# Side-chain chemistry of a minibinder against an IS200-like transposase domain

The site on this target, a transposase IS200-like domain-containing protein from Bacteroidota, posed a problem of mixed chemistry. Aromatic and aliphatic side chains lay beside charged ones across helices and loops, so a binder had to cover nonpolar surface while accommodating groups that are costly to remove from water.

Target sequence: MTIRRELETTAGIFFITFTCYSWLPLFTITDGYGLVYKQFDVLRSEQHAIVGYVTMPNHVHVLVSFTGQVNSINSRIGTLKRFLAYDLVKLLKLRKEIVVLQYLADGVNTYDRKKGKLHEVFEPSFDIKQCYTTRFLKQKLEYIHANPCRGKWRLCVSPEEYVHSSANYYLTGQPGIYRVRHYLDL

Starting 65-residue minibinder: MSEEEEEIARQAVALLIALEYGLFKVDDDGHYYNIYTGETYTSEEVEDIKKKAEPFIKKLLEKLK

Predicted structure:
């Protein structure tokens, strides 16, 4: 039963999106794409799998297969964002991005400032959607892989040419800059 | 500045940061193209954004003194 098997295959896969504060292109400003891969490696060390991704100048889409016990996926992604934010601030300081750093500092609300937060690096909300079917998963993979080439972006001519995505792997079989786990190999 | 005016100025600074870091392309009509919003801007609109951003930039730079 193809539909039943597809649901069982993707049951632990989540489509996650998080965005830099004020949609600032912090990954481009810092050339900090490797920091995202560092956090993906932390998830993998916890036995989770990265199924697909794209890192845009100002946001991340990632498909994660969560295996084992995770008390709250929302909490786990919150932790990922927090550590990623610390590293992005370090790169901003190293690059002497003073106006950007002051902008992020000015974005911290009163409550968080009293608790010692110095910079607002990501929008506080993020989107999580469970991939209940292989069709939905494939639709999201196609969506995120096309994102750098769609409309007015013009970051690349074709999806497999964008370095910071899983498109090359899924379209050509060649590993890209960061190795993902094909959803059929989970 | 009112809270509304400050928010407009903050948004203008975010747009200038994106423009400044070369994350835009000039489209076939010679307009500025903001890659993170997908919006296009004329040269006149970019100058207007600079004017709206100026009070917030001055505020940020004053914090460095």
């Amino acid at each position: 039963m193809t539909i039943r098997r597809e649901l069982e295959t993707t049951a632990g896969i989540f489509f996650i999106t998080f965005t830099c504060y004020s949609w600032l292109p912090l990954f481009t400003i810092t050339d900090g794409y490797g920091l995202v891969y560092k956090q993906f490696d932390v998830l993998r060390s916890e036995q989770h799998a990265i199924v697909g991704y794209v890192t845009m100048p100002n946001h991340v889409h990632v498909l994660v297969s969560f295996t084992g016990q995770v008390n709250s996926i929302n909490s786990r992604i919150g932790t990922l964002k927090r550590f990623l934010a610390y590293d992005l601030v370090k790169l901003l300081k190293l690059r002497k991005e003073i106006v950007v750093l002051q902008y992020l500092a000015d974005g911290v609300n009163t409550y968080d400032r009293k608790k010692g937060k110095l910079h607002e690096v990501f929008e506080p909300s993020f989107d999580i959607k469970q991939c209940y079917t292989t069709r939905f998963l494939k639709q999201k993979l196609e969506y995120i892989h096309a994102n750098p080439c769609r409309g007015k972006w013009r970051l690349c001519v074709s999806p497999e040419e964008y370095v910071h995505s899983s498109a090359n792997y899924y379209l050509t079989g060649q590993p890209g800059i960061y190795r993902v786990r094909h959803y059929l190999d989970l | 500045m009112s809270e509304e005016e400050e928010e407009i100025a903050r948004q203008a600074v975010a747009l200038l940061i994106a423009l400044e870091y070369g994350l835009f392309k000039v489209d076939d009509d010679g307009h500025y193209y903001n890659i993170y919003t997908g919006e296009t801007y004329t040269s006149e609109e970019v100058e207007d954004i600079k004017k709206k951003a100026e009070p917030f930039i001055k505020k940020l730079l004053e914090k460095l003194k």

All structures and binding effects described here were predicted by computation, and none was measured experimentally. Each variant was made from, and compared with, the best design up to that point, called the parent sequence. Residues belong to the binder unless marked as the target's.

## The helical face

The first variant changed Thr40 to Gln in strand 3 and Phe56 to Asn in helix 2, and came out far behind in the prediction. Phe56 had rested against target Tyr103 and Asp106, whereas Thr40 had no lasting partner. The variant could not be placed reliably, so lost aromatic packing was only a plausible cause.

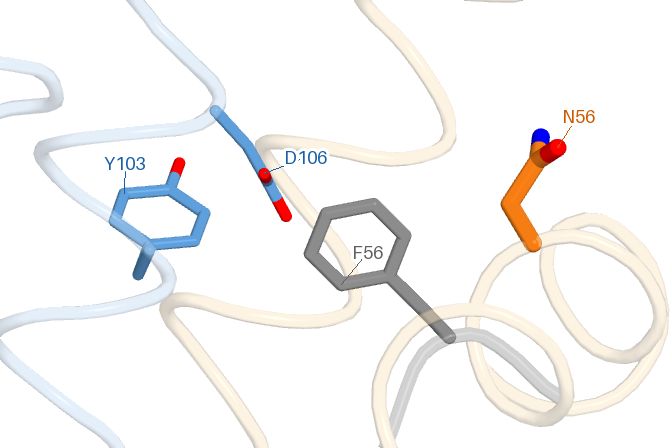
Phe56 to Asn beside target Tyr103 and Asp106, with the old side chain gray, the new one orange and target residues blue. Dashes in these pictures mark polar contacts in a single prediction; a bond that most other predictions lack is treated as absent in the text.

Arg10 to Ile in helix 1, with Phe56 to Gln, fell behind in the prediction, and its binding mode was uncertain. Arg10 had hydrogen-bonded to target Tyr21 and Tyr103 and formed a salt bridge with target Asp106. An isoleucine side chain offers neither interaction, and the ring at 56 was again missing.

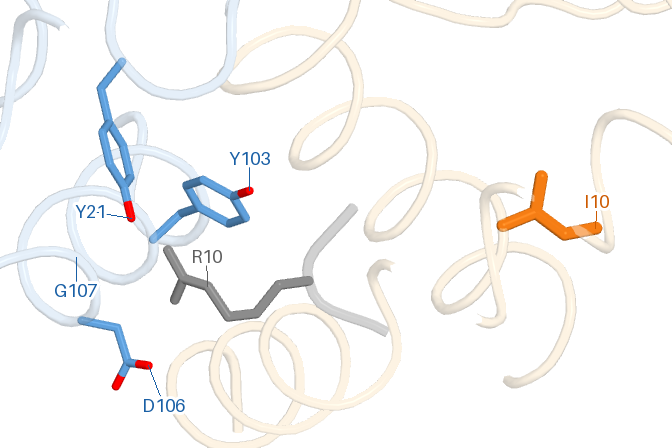
Arg10 to Ile, overlaid on the parent's pose, with target Tyr21, Tyr103 and Asp106.

Changing Tyr21 to Ile in helix 1 and Leu61 to Tyr in helix 2 put the design far behind. Tyr21 had covered target Ile29 and hydrogen-bonded to target Glu97, while Leu61 had made no consistent contact. No dependable complex emerged, perhaps because the shorter, branched isoleucine replaced the ring poorly.

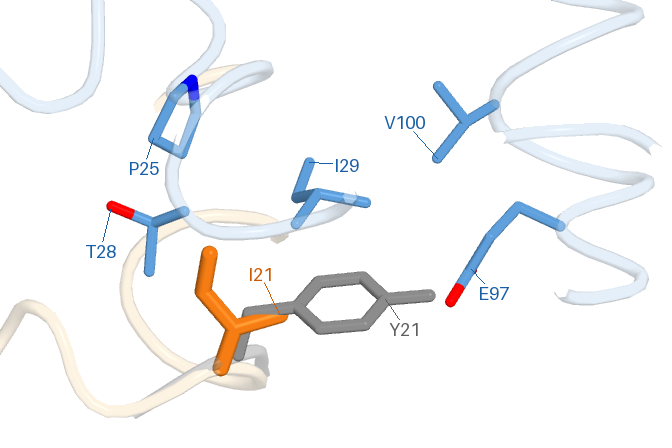
Tyr21 to Ile near target Ile29 and Glu97.

## The loops and strands

The loop edits Ile35 to Val and Tyr36 to Ile came out behind in the prediction. Tyr36 had lain against target Trp23, Pro25, Asn58 and Trp153, and Ile35 had grazed target Trp153 and Leu155. Shrinking both may have underfilled this patch, although the new placement was too uncertain to tell.

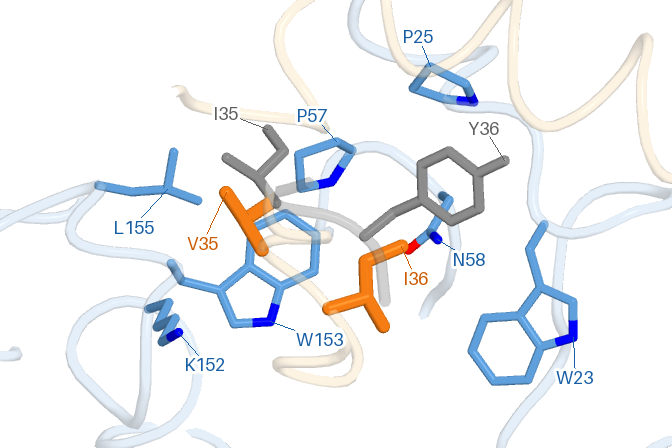
Tyr36 to Ile and Ile35 to Val among target Trp23, Pro25, Trp153 and Leu155.

Tyr36 to Ile, paired with the loop edit Leu23 to Met, came out ahead and became the parent sequence. Ile36 met target Pro25, Pro57 and Trp153 and made a backbone hydrogen bond with target Lys152. Met23 lost leucine's contact with target Pro25, though later models placed it against target Pro25, Thr28 and Pro57. Since the preceding variant also carried Ile36, the difference lay in gaining Met23, keeping Ile35, or both.

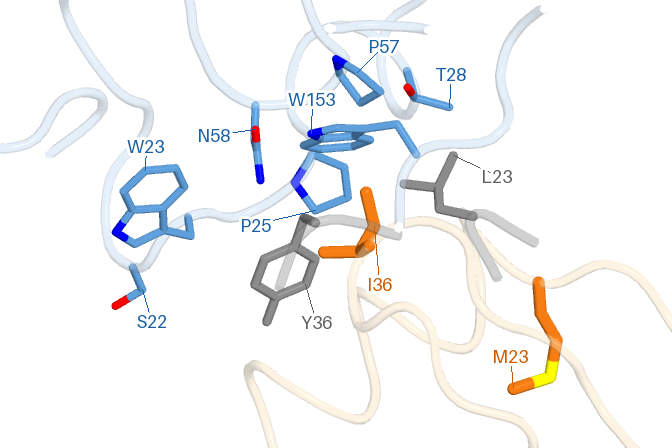
Tyr36 to Ile and Leu23 to Met around target Pro25, Pro57 and Trp153.

With Tyr33 to Asn in strand 2 and Leu64 to Trp in helix 2, the design dropped far behind. Tyr33 had bonded to the backbone of target Lys152 and leaned on target Arg154. Asn33 bonded to target Lys152 and touched target Trp153, which Ile36 no longer covered, while Trp64 simply kept leucine's contact with target Gln102. A small amide may have been poor cover for the target's indole ring.

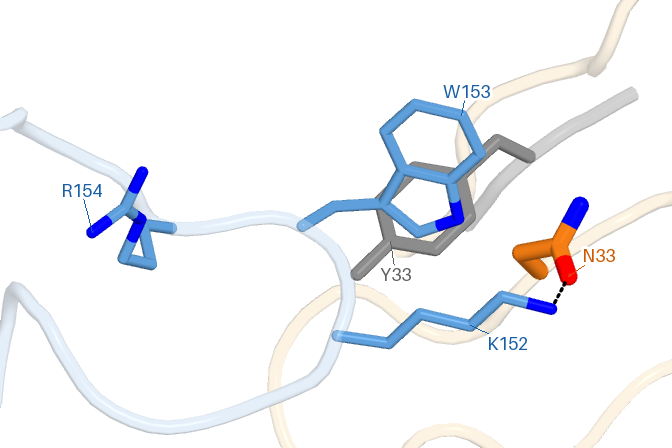
Tyr33 to Asn with target Lys152, Trp153 and Arg154.

Ala18 to Asn in helix 1 and Tyr33 to Phe moved ahead in the prediction, and both were kept. Asn18 settled against target Pro25, which alanine had scarcely reached. Phe33 gave up the hydrogen bond and lay along target Lys152, suggesting that a ring against lysine's nonpolar stem served well without a hydroxyl.

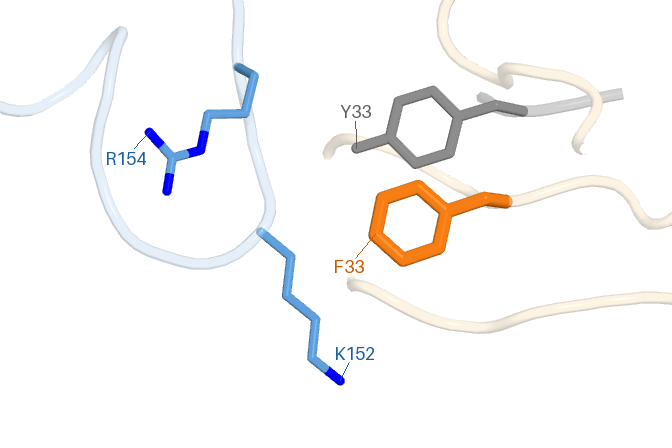
Tyr33 to Phe beside target Lys152 and Arg154.

The prediction put Met23 to Gly, combined with Gly38 to Phe in strand 3, far behind. Methionine's contacts with target Pro25, Thr28 and Pro57 dwindled to a faint touch on the threonine. Phe38 gained packing against target Lys152 and Trp153, but this may not have repaid an emptier, more flexible loop.

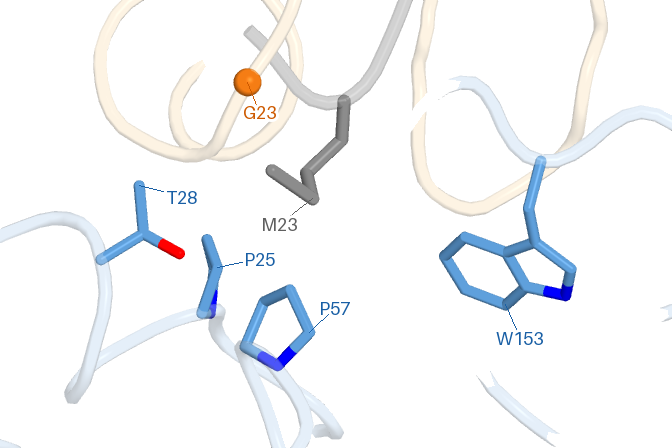
Met23 to Gly near target Pro25, Thr28 and Pro57.

A variant carrying Leu16 to Tyr in helix 1 and Phe33 to Tyr finished behind. Position 16 stayed clear of the target. Tyr33 recovered its contacts with target Lys152 and Arg154, but Asn18 left target Pro25 and Met23 left target Pro57. Added hydrogen bonds, including ones from Arg10 and Ile36, apparently did not offset looser cover of the prolines.

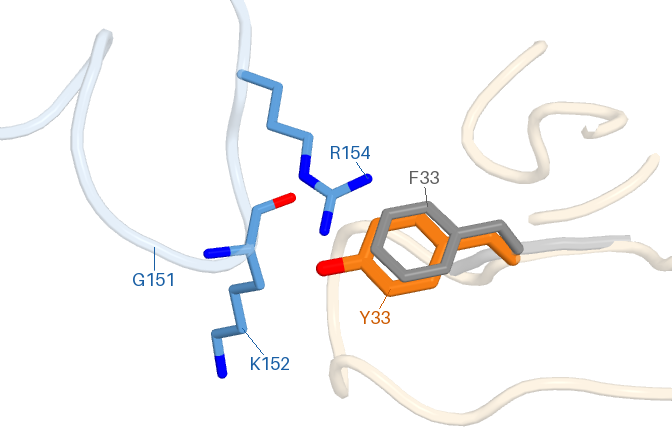
Phe33 to Tyr with target Gly151, Lys152 and Arg154.

## The acidic edges and the proline patch

Glu6 to Tyr and Tyr21 to Phe in helix 1, with Phe56 to Leu and Lys63 to Gln in helix 2, came out ahead and formed the next parent sequence. Glu6 had held a negative charge near target Asp106, whereas Tyr6 packed and hydrogen-bonded there. Phe21 stayed against target Ile29 and Glu97 without the hydroxyl's bond. Leu56 and Gln63 only brushed the target, giving up ring packing and a salt bridge to target Asp106, respectively. Relief of repulsion plausibly helped, but no edit was isolated.

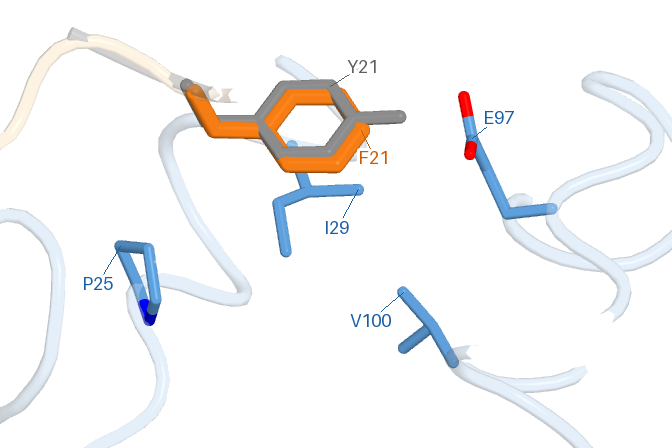
Tyr21 to Phe beside target Ile29 and Glu97.

Tyr6 to Arg together with Phe21 to Asn trailed in the prediction. Arg6 and Arg10 formed salt bridges with target Asp106 as Lys59 lost its own, suggesting competition for that carboxylate. Asn21 retained target Ile29 but no longer covered target Glu97.

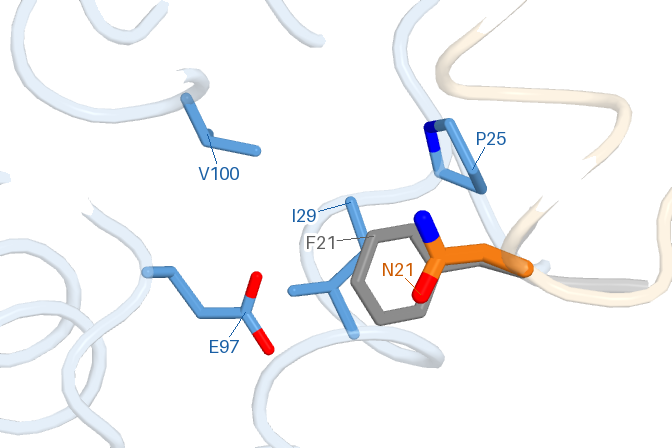
Phe21 to Asn near target Ile29 and Glu97.

The combination of Tyr6 to Glu, Asn18 to Gly, Met23 to Leu and Ile36 to Asp landed far behind, with no trustworthy bound arrangement. It returned an acid to the position facing target Asp106 and put another where isoleucine had met target Trp153. Glycine could also have loosened helix 1, so several causes were possible.

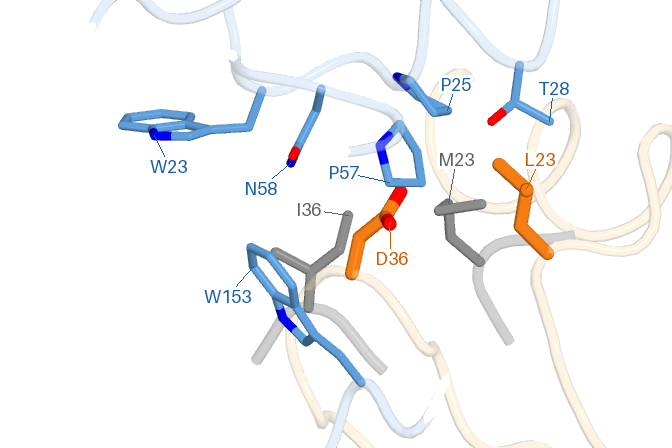
Met23 to Leu and Ile36 to Asp among target Pro25, Pro57 and Trp153.

Editing Phe21 to Tyr and Ile36 to Lys left the variant behind the parent sequence. Tyr21 restored the hydrogen bond to target Glu97, and Lys36 reached target Trp23 as well as Trp153. The cost of drawing these polar groups out of water may have exceeded their benefit.

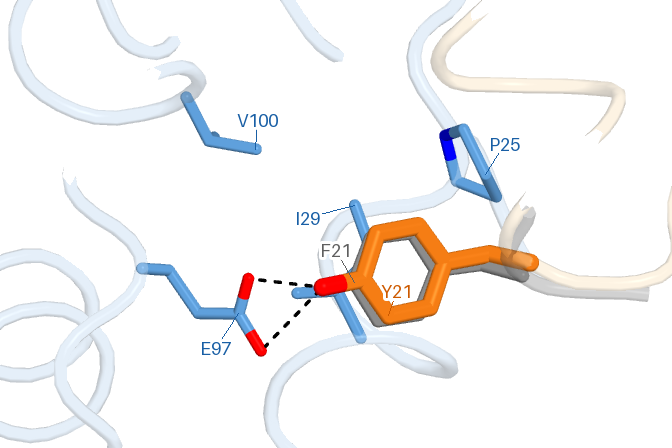
Phe21 to Tyr with target Ile29 and Glu97.

Asn18 to Met plus Met23 to Val came out behind in the prediction. Position 18 shifted from target Pro25 to target Trp23 and Leu24. Val23 still touched target Pro25 but lost target Thr28 and Pro57, consistent with a need for methionine's reach.

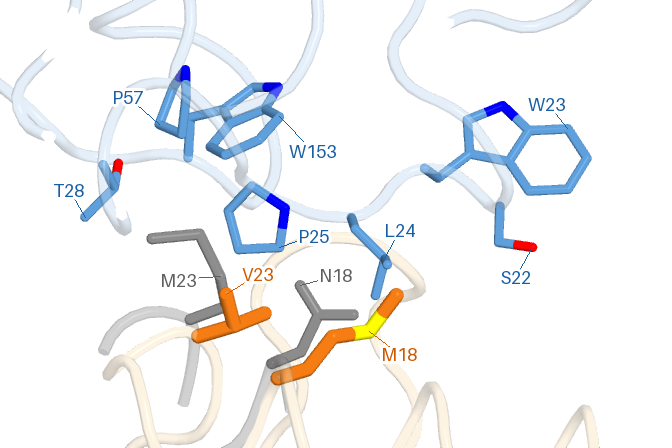
Asn18 to Met and Met23 to Val around target Trp23, Leu24, Pro25 and Pro57.

## The helical contacts and their surroundings

Phe21 to His, Phe24 to Tyr, Asp48 to Glu and Leu64 to Ala together came out ahead and were carried forward. His21 kept target Ile29 and Ala64 kept target Gln102, while their contacts with target Glu97 and Ile98 lapsed. Positions 24, in strand 1, and 48, in helix 2, had no stable target partner. Elsewhere, Glu20 no longer sat near target Glu97, Phe33 replaced Ile36 against target Trp153, and Ile35 and Ile36 met target Leu155 and Pro57. These indirect shifts may have contributed, since the edited residues' own contacts did not explain the gain.

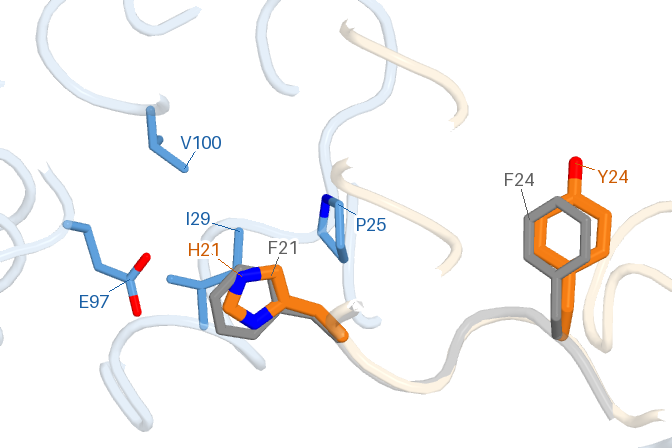
Phe21 to His and Phe24 to Tyr, shown with target Pro25, Ile29 and Glu97.

Tyr41 to His in strand 3, with Leu56 to Gln, fell behind. Position 41 remained away from the target, and position 56 skimmed target Asp106 before and after. The contacts offered no clear reason.

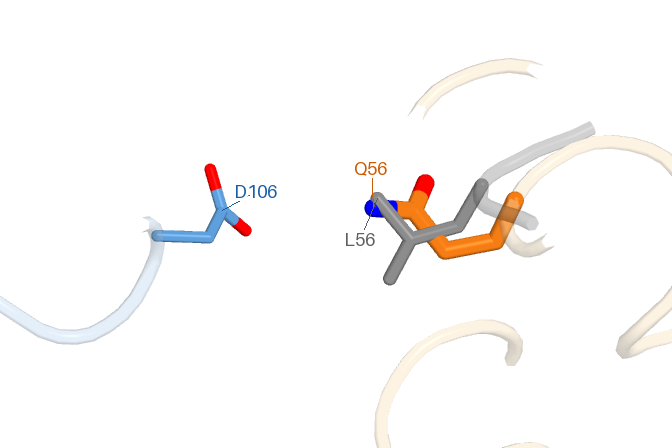
Leu56 to Gln beside target Asp106.

The prediction placed His21 to Tyr, joined by Leu60 to Trp, Leu61 to Gln and Ala64 to Asn in helix 2, far behind. Tyr21 and Trp60 added hydrogen bonds to target Glu97 and Asp106, respectively. However, Gln61 largely surrendered leucine's packing against target Val99, Arg10 lost its backbone hydrogen bond with target Tyr103, and Asn18 and Met23 left target Pro25. The bulkier, more polar helix face may have displaced the binder.

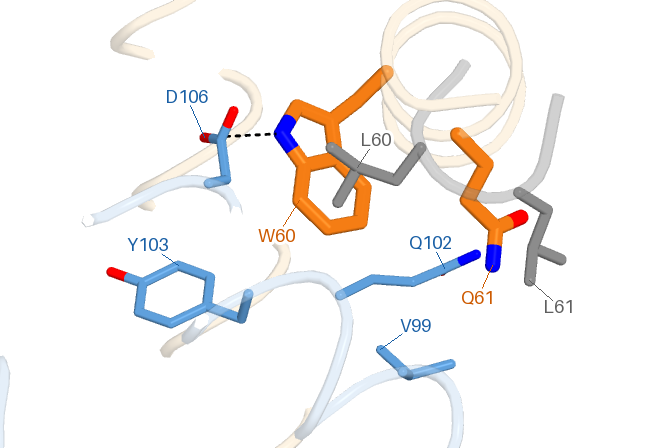
Leu60 to Trp and Leu61 to Gln, with the parent overlaid on the new pose, near target Val99, Gln102, Tyr103 and Asp106.

Ala14 to Leu and His21 to Arg, both in helix 1, came out far behind in the prediction. Leu14 pressed against target Ser22 and Leu24, which alanine had only grazed, and Arg21 formed a salt bridge with target Glu97. Meanwhile, target Tyr103 lost its backbone hydrogen bond with Arg10 and its packing with Leu60, and Leu61 left target Val99. The larger side chains may have propped the binder away from the target helix.

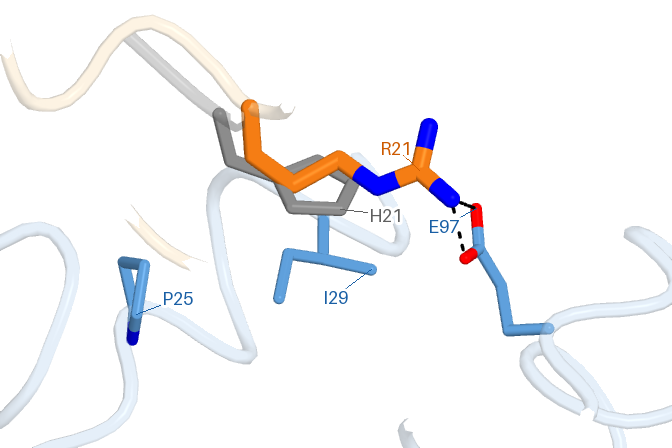
His21 to Arg with target Pro25, Ile29 and Glu97.

## The interface as a whole

The best design was the variant that introduced His21, Tyr24, Glu48 and Ala64, having inherited Tyr6, Asn18, Met23, Phe33, Ile36, Leu56 and Gln63. It came out far ahead of the starting design in the prediction, with a confidently modelled interface.

Final sequence: MSEEEYEIARQAVALLINLEHGMYKVDDDGHYFNIITGETYTSEEVEEIKKKAEPLIKKLLEQAK

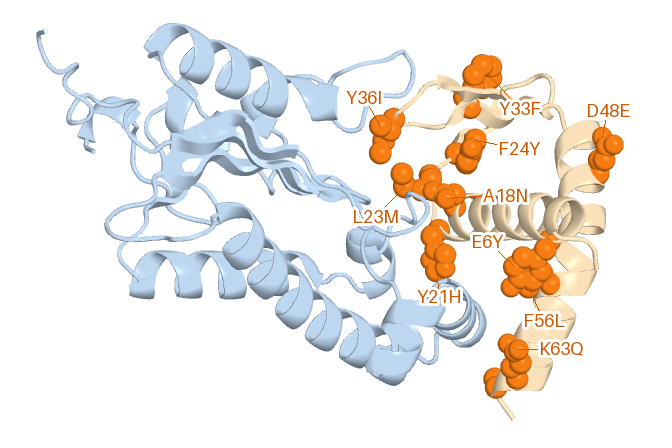
The final complex, with the target pale blue, the binder pale orange and side chains that differ from the start as orange spheres.

Because edits always came in groups, preferences at single positions remained inferences. Along the target helix, the predictions favored Arg10 hydrogen-bonding to target Tyr103, nonpolar Val13, Ile17 and Leu60 around that ring, Leu61 on target Val99, and a small residue at 14. At the acidic edges they favored neutral Tyr6 beside target Asp106, and a ring without a hydroxyl, His or Phe, at 21 against target Ile29. Asn18 and the long Met23 covered the target's proline patch, while hydrophobic Phe33, Ile35 and Ile36 met target Trp153, Leu155 and Pro57.

The predictions disfavored variants with charge at 6 or 36, short side chains at 23, amides at 33 or 56, or added bulk at 14 or 60. New hydrogen bonds and salt bridges generally brought no predicted advantage when they came at the expense of existing packing.